# Shaping a minibinder against a bacterial CGGC domain

A surface that mixes hydrocarbon with charge poses a chemical problem: a binder must cover the nonpolar patches without stranding charged groups away from water or a partner. The site considered here, on a bacterial CGGC domain-containing protein, combines valine, proline, alanine and leucine with lysine, arginine and aspartate. Every structure and binding effect described below comes from computation, not measurement.

The target sequence is: MSKEKILIIGCTRTMDDVCIGCSRCMVGFNRRAGEFERYGDDAELTAIIGCGDCPGVAIVPRMAQIKLWNAPMDEVPNIVHIAPCLASHCLHKDTLISKIKAKAGCEVIVGTHPFLPENIFAK

The 78-residue starting binder is: ILYSVLRSLRSVKREAERRLPEGNPLVRAVKESVEDVIENVEEIIRSGQLTEAVIDRVGRYVGAVIRSARSVLSRTRA

The two are predicted to dock like this:
Amino acid sequence: MSKEKILIIGCTRTMDDVCIGCSRCMVGFNRRAGEFERYGDDAELTAIIGCGDCPGVAIVPRMAQIKLWNAPMDEVPNIVHIAPCLASHCLHKDTLISKIKAKAGCEVIVGTHPFLPENIFAK
Amino acid sequence: ILYSVLRSLRSVKREAERRLPEGNPLVRAVKESVEDVIENVEEIIRSGQLTEAVIDRVGRYVGAVIRSARSVLSRTRA
Repeated sequence: MSKEKILIIGCTRTMDDVCIGCSRCMVGFNRRAGEFERYGDDAELTAIIGCGDCPGVAIVPRMAQIKLWNAPMDEVPNIVHIAPCLASHCLHKDTLISKIKAKAGCEVIVGTHPFLPENIFAK
Repeated sequence: ILYSVLRSLRSVKREAERRLPEGNPLVRAVKESVEDVIENVEEIIRSGQLTEAVIDRVGRYVGAVIRSARSVLSRTRA
């Protein structure tokens, strides 16, 4: 019924160093793979943002910024996905996930794409 | 640095609150988003454990929020 407006949150360093612009999350969404299997053709990927670098204390202002930036276009995200680079490998993941859930104001899903290896920093 | 951005955030919040009776959802969005950031900055100040580099980075992100919030408020004025 309502249009899904997806925000992906991941690890800033992995976005720059490994995925080079979140390539696997983009492929995953475009194919409706992994956790995106739940979405039909109408769902849109609104934004992909990083945590703001370690230890992730800037996640709250970054979430506020994307809401303010997109509100005039009626593109405020209404579903959040937490990418594997954050959820599986970030040293601060528990704190960050808790803050994201506290401030999202919408459903938060842990997971995005299903592809392996999740990143080269996991070793 | 954090006290300076906190002062600016509170100023933007007060402006948004004064305009809430206008019924504009963008003004409400400014108020709510700025409140979240104020809470976060206050928490950071209380923690006292962050390096100068991390604090400077947070200040830059908060600065962008302040500028965006002011832009939304300006755009929605008659």

The binder meets the target with its second and third helices and the loop between them. Mutations always refer to the binder. Each variant is built on and compared with the reference, the best design so far.

## 1. E39Q, R57K and Y61P

Binder E39, in helix 2, forms a salt bridge with target K103. In helix 3, R57 touches target D53 and hydrogen-bonds to the C54 backbone, while Y61 lies against target G52, A58, P61 and R62.

The variant is predicted to be neutral, so the starting design remains the reference. The new glutamine hydrogen-bonds to target K103, the lysine adds a salt bridge to target D53, and the proline touches only target P61. Either the tyrosine's broad contact is dispensable or other changes offset its loss.

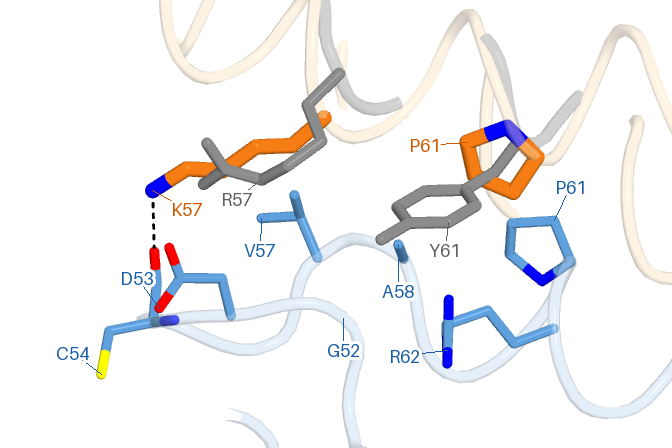
R57K and Y61P near target D53, C54, P61 and R62, with old side chains in gray, new ones in orange and target residues in blue. Only one of the repeated predictions is pictured each time, with dashes for its possible hydrogen bonds; the text follows the consensus of the predictions, so the two can differ.

## 2. N40D and Y61N

Binder N40, in helix 2, rests on target V60, and Y61 spans target G52, A58, P61 and R62.

Predicted binding is improved, and both mutations enter the reference. D40 keeps the V60 contact and forms a salt bridge with target K99. N61 lies against target A58, P61 and R62, hydrogen-bonding to the arginine. Better polar pairing plausibly explains the gain, though neither mutation is tested alone.

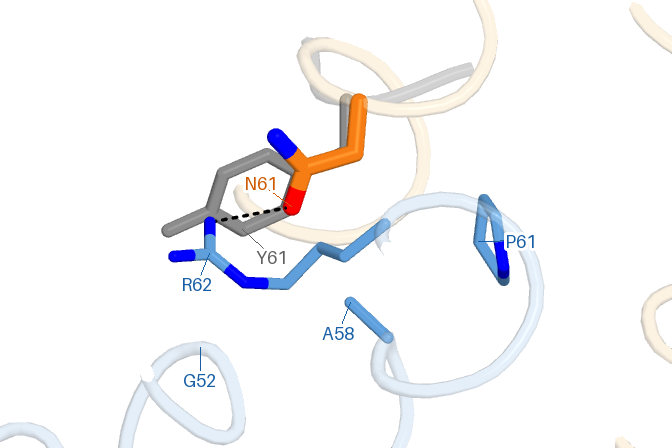
Y61N beside target G52, A58, P61 and R62.

## 3. A29V, I44G and A64V

All three original residues make only glancing contact: binder A29 with target L68, I44 with target V57, and A64 with target Q65.

The result is a predicted gain, and this variant becomes the reference. Binder V29 reaches target K67 and A71, V64 settles against target Q65, and G44 has no lasting contact. Binder D36 also gains a salt bridge to target K67, and A69 meets target L68. The valines may fill space that alanine leaves open.

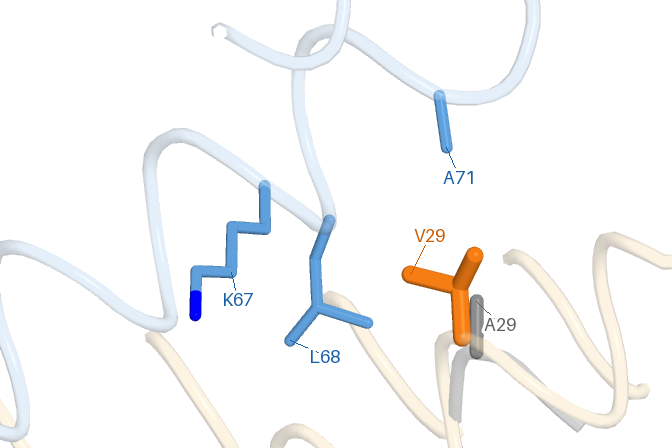
A29V near target K67, L68 and A71.

## 4. L26I, V29M and A69L

Binder L26 covers target A71 and P72, V29 touches target K67 and A71, and A69 sits against target L68.

This combination is predicted to be strongly deleterious and is set aside. No reliable bound arrangement emerges, so there are no new contacts to interpret. All three replacements are nonpolar, which suggests that hydrophobicity cannot substitute for the appropriate size and shape.

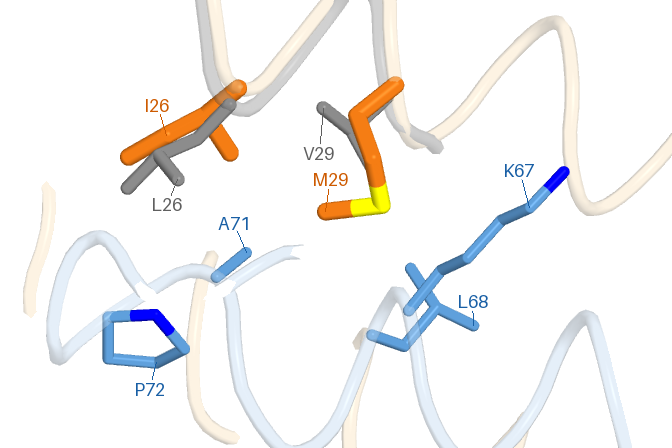
V29M and L26I with target K67, L68, A71 and P72.

## 5. V30L, V65F and S68M

Binder V30 and S68 both touch target L68, and the serine hydrogen-bonds to target Q65. Binder V65 rests on target P61 and Q65.

The variant is predicted to bind much worse, leaving the reference in place. Binder L30 still meets target L68, F65 shifts from target P61 toward A64 and L68, and M68 reaches target W69 but loses the hydrogen bond. Contacts from binder S33, V58 and N61 also drop away, as though the added bulk displaces the helices.

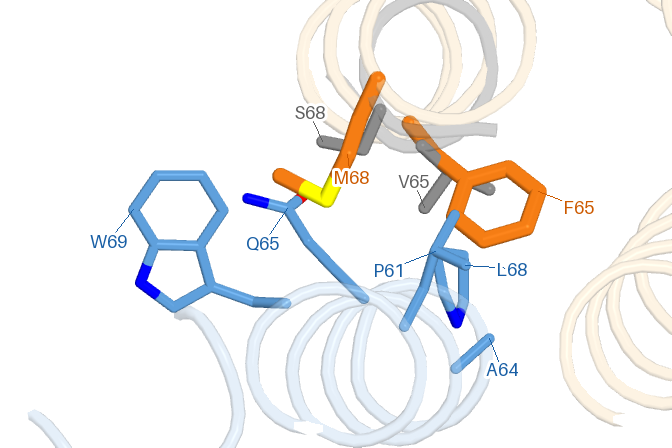
V65F and S68M among target P61, A64, Q65, L68 and W69.

## 6. S68A and A69R

Binder S68 hydrogen-bonds to target Q65 and, like its neighbor A69, contacts target L68.

A large predicted loss rules this pair out. Binder A68 touches target L68 and W69 but has no hydroxyl to offer Q65, and R69 only grazes the leucine. Binder V29 loses target K67 and A71. The missing hydrogen bond, a long charged side chain beside a nonpolar patch, or both could be responsible.

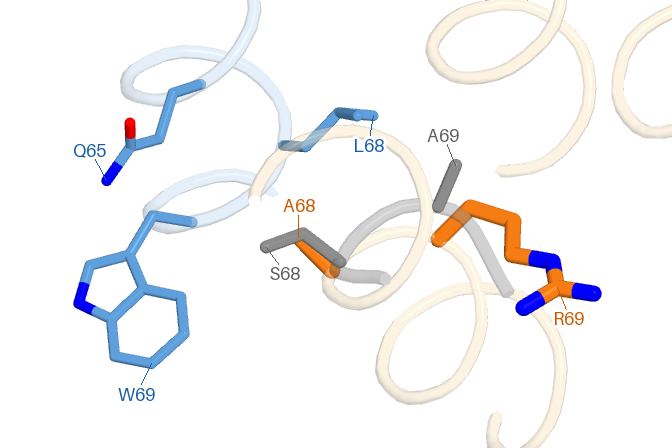
S68A and A69R beside target Q65, L68 and W69.

## 7. R57K, N61S and V64E

In the reference, binder R57 hydrogen-bonds to the backbone of target G52 and lies near the like-charged target R62. N61 touches target A58 and R62, and V64 touches target Q65.

Predicted binding is essentially unchanged, and the reference stands. K57 pairs with target D53 and hydrogen-bonds to the C54 backbone, while S61 and E64 make only faint contact. Improved charge pairing may balance the thinner packing.

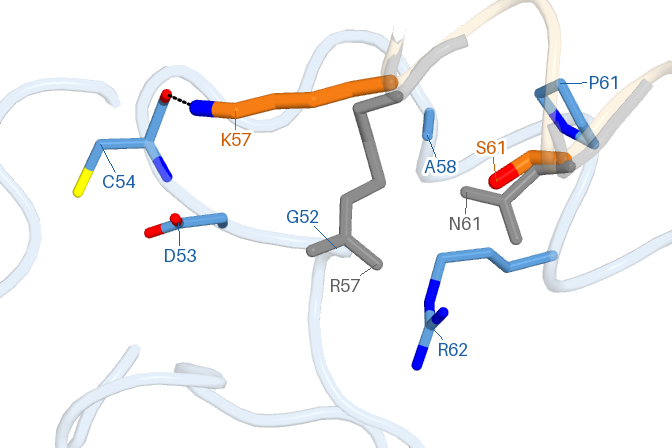
R57K and N61S near target G52, D53, C54, A58 and R62.

## 8. D36Y and R75L

Binder D36, in helix 2, forms salt bridges with target K67 and K103. R75, late in helix 3, has no persistent target contact.

These mutations are expected to hurt and are not kept. Y36 lies against target K103 but forms no salt bridge, and L75 stays out of the interface. Removing an acid from between lysines is the likelier cause, although an indirect effect of R75L remains possible.

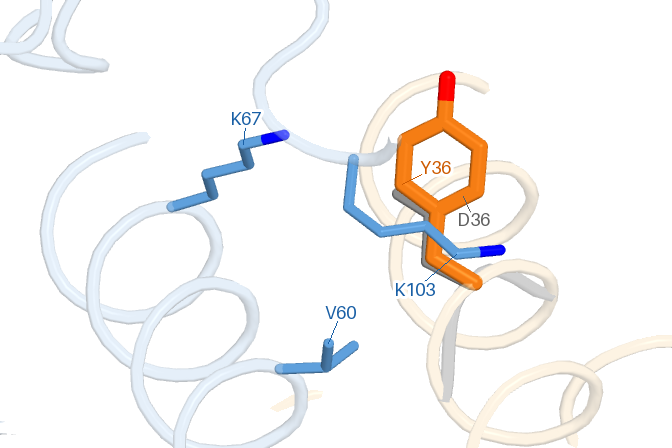
D36Y with target V60, K67 and K103.

## 9. D40S and A69D

Binder D40 touches target V60 and pairs with target K99, while A69 contacts target L68.

Predicted binding is sharply reduced, so neither mutation is retained. The complex cannot be modelled with confidence, leaving only general chemistry as a guide: serine cannot form a salt bridge, and an aspartate pressed against leucine would lose hydration without gaining a partner.

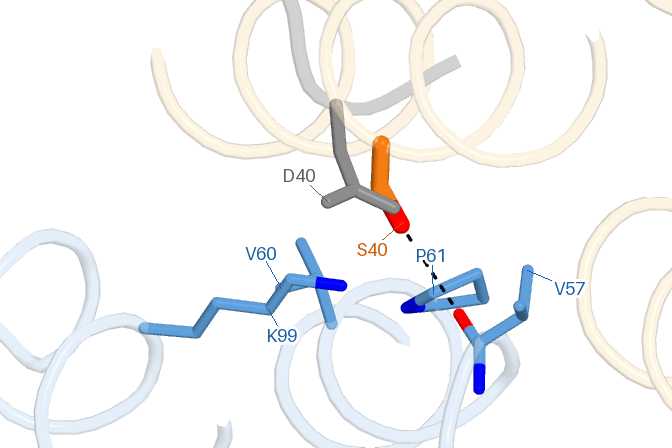
D40S with target V57, V60, P61 and K99.

## 10. S33Q, D40N and N61S

Binder S33, in helix 2, touches target L68. D40 meets target V60 and K99, and N61 meets target A58 and R62.

The variant is predicted to be highly deleterious and is dropped. Q33 spreads across target A64, K67 and L68, while binder V29 and D36 lose their contacts with that lysine. N40 keeps target V60 without the salt bridge, and S61 touches target P61. Glutamine may crowd its neighbors, compounding the loss of charge.

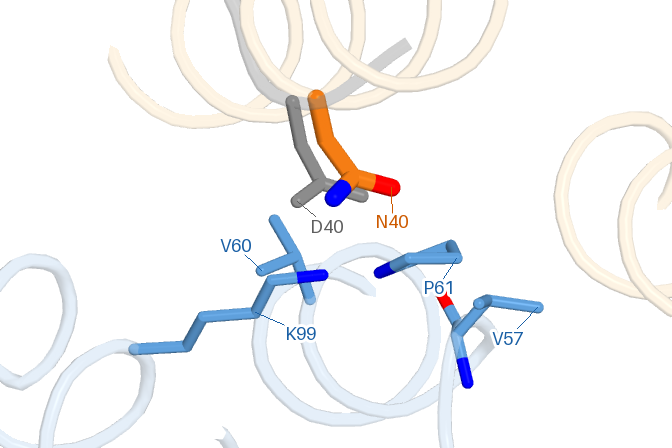
D40N near target V57, V60, P61 and K99.

## 11. L26F and V64A

Binder L26 lies on target A71 and P72, and V64 lies on target Q65.

Here the outcome is a predicted loss, and the reference holds. F26 touches the same residues as the leucine, but binder V29 loses target A71, and the restored alanine scarcely reaches target Q65. The ring may fit less well, or the smaller side chain may leave a gap.

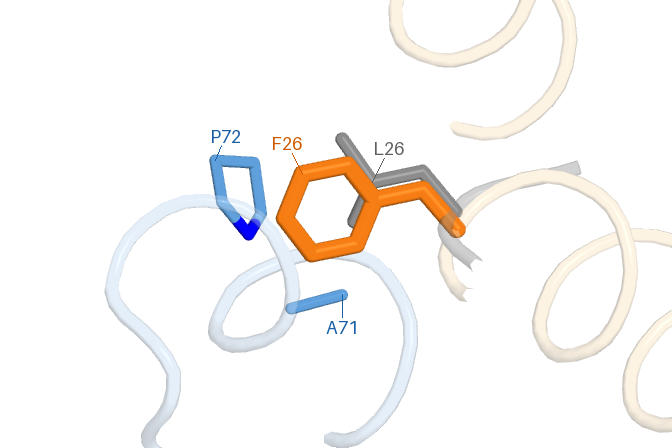
L26F against target A71 and P72.

## 12. D40N, N61S and V64Q

Binder D40 contacts target V60 and bridges to target K99. N61 touches target A58 and R62, and V64 touches target Q65.

This set is predicted to bind worse and is not adopted. N40 again lacks the salt bridge, S61 moves to target P61, and the glutamine at 64 maintains contact with target Q65. Since N61S also appears in neutral variant 7, suspicion falls on the lost charge. The steeper predicted loss in variant 10, which has S33Q instead of V64Q, suggests that glutamine is harder to accommodate at 33 than at 64.

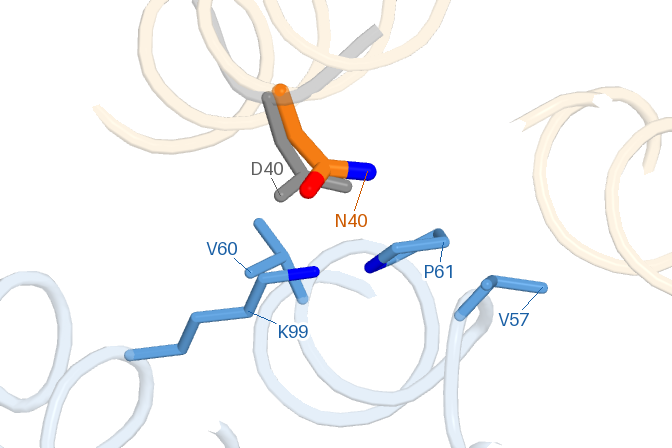
D40N alongside target V57, V60, P61 and K99.

## 13. V29D, R57L and A69V

Binder V29 contacts target K67 and A71, R57 hydrogen-bonds to the target G52 backbone, and A69 touches target L68.

Together these are expected to hurt greatly, and the reference is kept. D29 forms a salt bridge with target K67, L57 rests on target G52 and A58, and V69 still meets target L68. However, binder L26 loses target A71 and P72, and S33 loses L68. The new ion pair apparently cannot compensate for disturbed nonpolar packing.

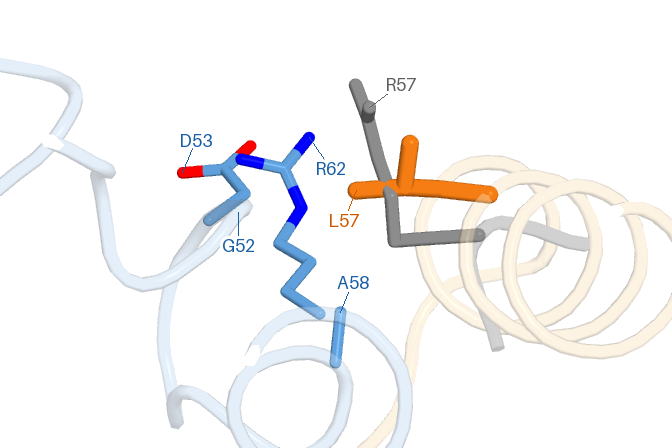
R57L near target G52, D53, A58 and R62.

## 14. Q49W, D56E and V58Y

Binder Q49, in the connecting loop, brushes target V57 and K99. In helix 3, D56 has no stable target contact, and V58 touches target V57 and A58.

The variant is predicted to be beneficial and becomes the reference. W49 lies against target V57, and Y58 covers target V57, A58 and P61, while E56 stays clear. Binder D36 loses its salt bridge to target K103. The aromatic rings probably help by burying more nonpolar surface, though their contributions cannot be separated.

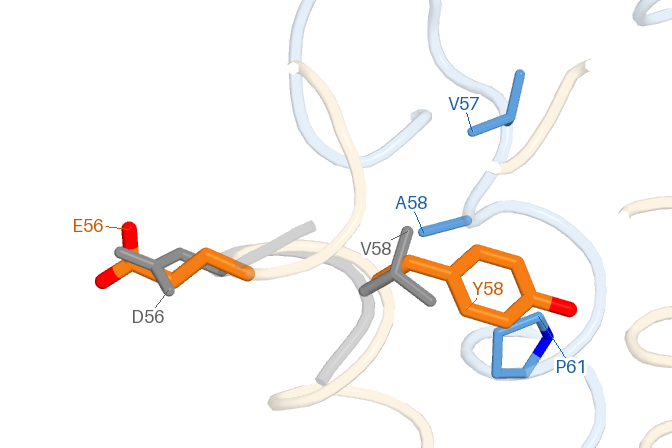
V58Y and D56E near target V57, A58 and P61.

## 15. D36E, V65I and A69M

Binder D36 now pairs with target K67 and touches K103. V65 contacts target P61, A64 and Q65, and A69 contacts target L68.

Predicted binding falls steeply, so the reference is unchanged. E36 pairs with target K103 instead, I65 loses target A64, and M69 remains on L68. Binder V29, S33 and V37 each lose contact with part of the target helix. Every mutation preserves chemical character while adding size, pointing to a tight fit.

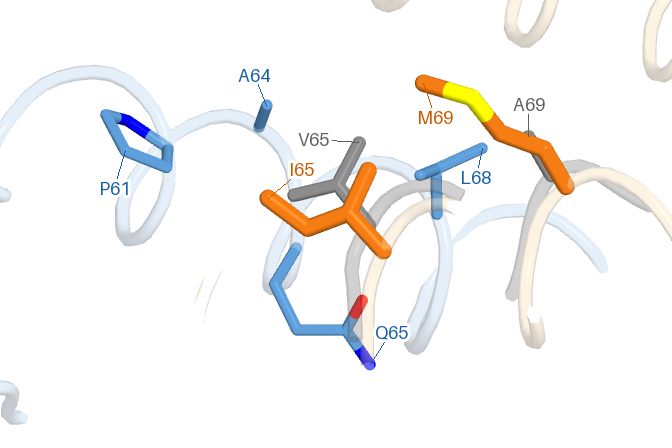
V65I and A69M against target P61, A64, Q65 and L68.

## 16. R57L, V64Y and V65Q

Binder R57 now touches target G52 and forms a salt bridge with D53. V64 contacts target Q65, and V65 contacts target P61, A64 and Q65.

The predicted loss is large, and the variant is discarded. L57 retains only target G52, Y64 hardly meets target Q65, and the glutamine at 65 leaves target P61 to lie on A64 and L68. Losing an ion pair while putting an amide on nonpolar surface could account for the result.

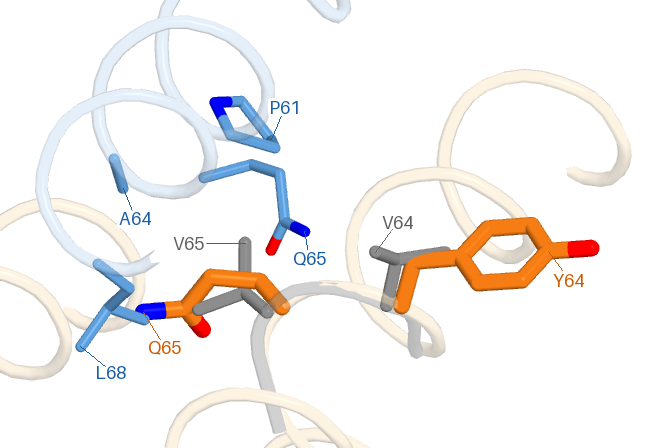
V65Q and V64Y beside target P61, A64, Q65 and L68.

## What this target wants from a binder

The best design is variant 14, carrying A29V, N40D, I44G, Q49W, D56E, V58Y, Y61N and A64V. It has a confidently modelled interface and is predicted to bind far better than the starting design.

Its sequence is: ILYSVLRSLRSVKREAERRLPEGNPLVRVVKESVEDVIEDVEEGIRSGWLTEAVIERYGRNVGVVIRSARSVLSRTRA

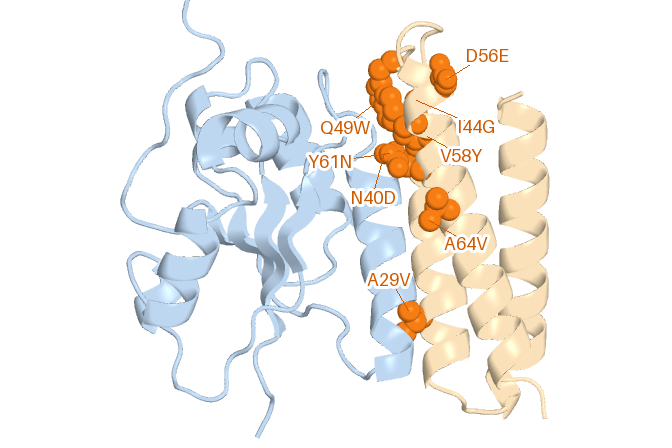
The final complex, with the target in pale blue, the binder in pale orange and side chains that differ from the start as orange spheres.

Because mutations come in groups, each positional preference is an inference. The predictions favor closely fitted aliphatic residues along the target helix: binder L26 and V29 over target A71, V30 on L68, and V37, V62 and V65 around P61. Binder S33, S68 and A69 appear best kept small beside target L68, with S68 hydrogen-bonding to target Q65 and V64 packing against it. The promising place for bulk is near target V57, where binder W49 and Y58 lie.

Around this nonpolar core, the predictions favor acids at binder 36, 39 and 40, facing target K67, K103 and K99, although glutamine at 39 may be tolerated. Arginine or lysine suits binder 57 near target D53, and asparagine suits binder 61 beside target R62.

The changes to avoid are replacing D36 or D40, putting leucine at 57, and enlarging 29, 33, 65 or 69 beyond their final sizes. Every variant that replaces binder V65 or A69 brings a large predicted loss, whether the new side chain is polar or nonpolar.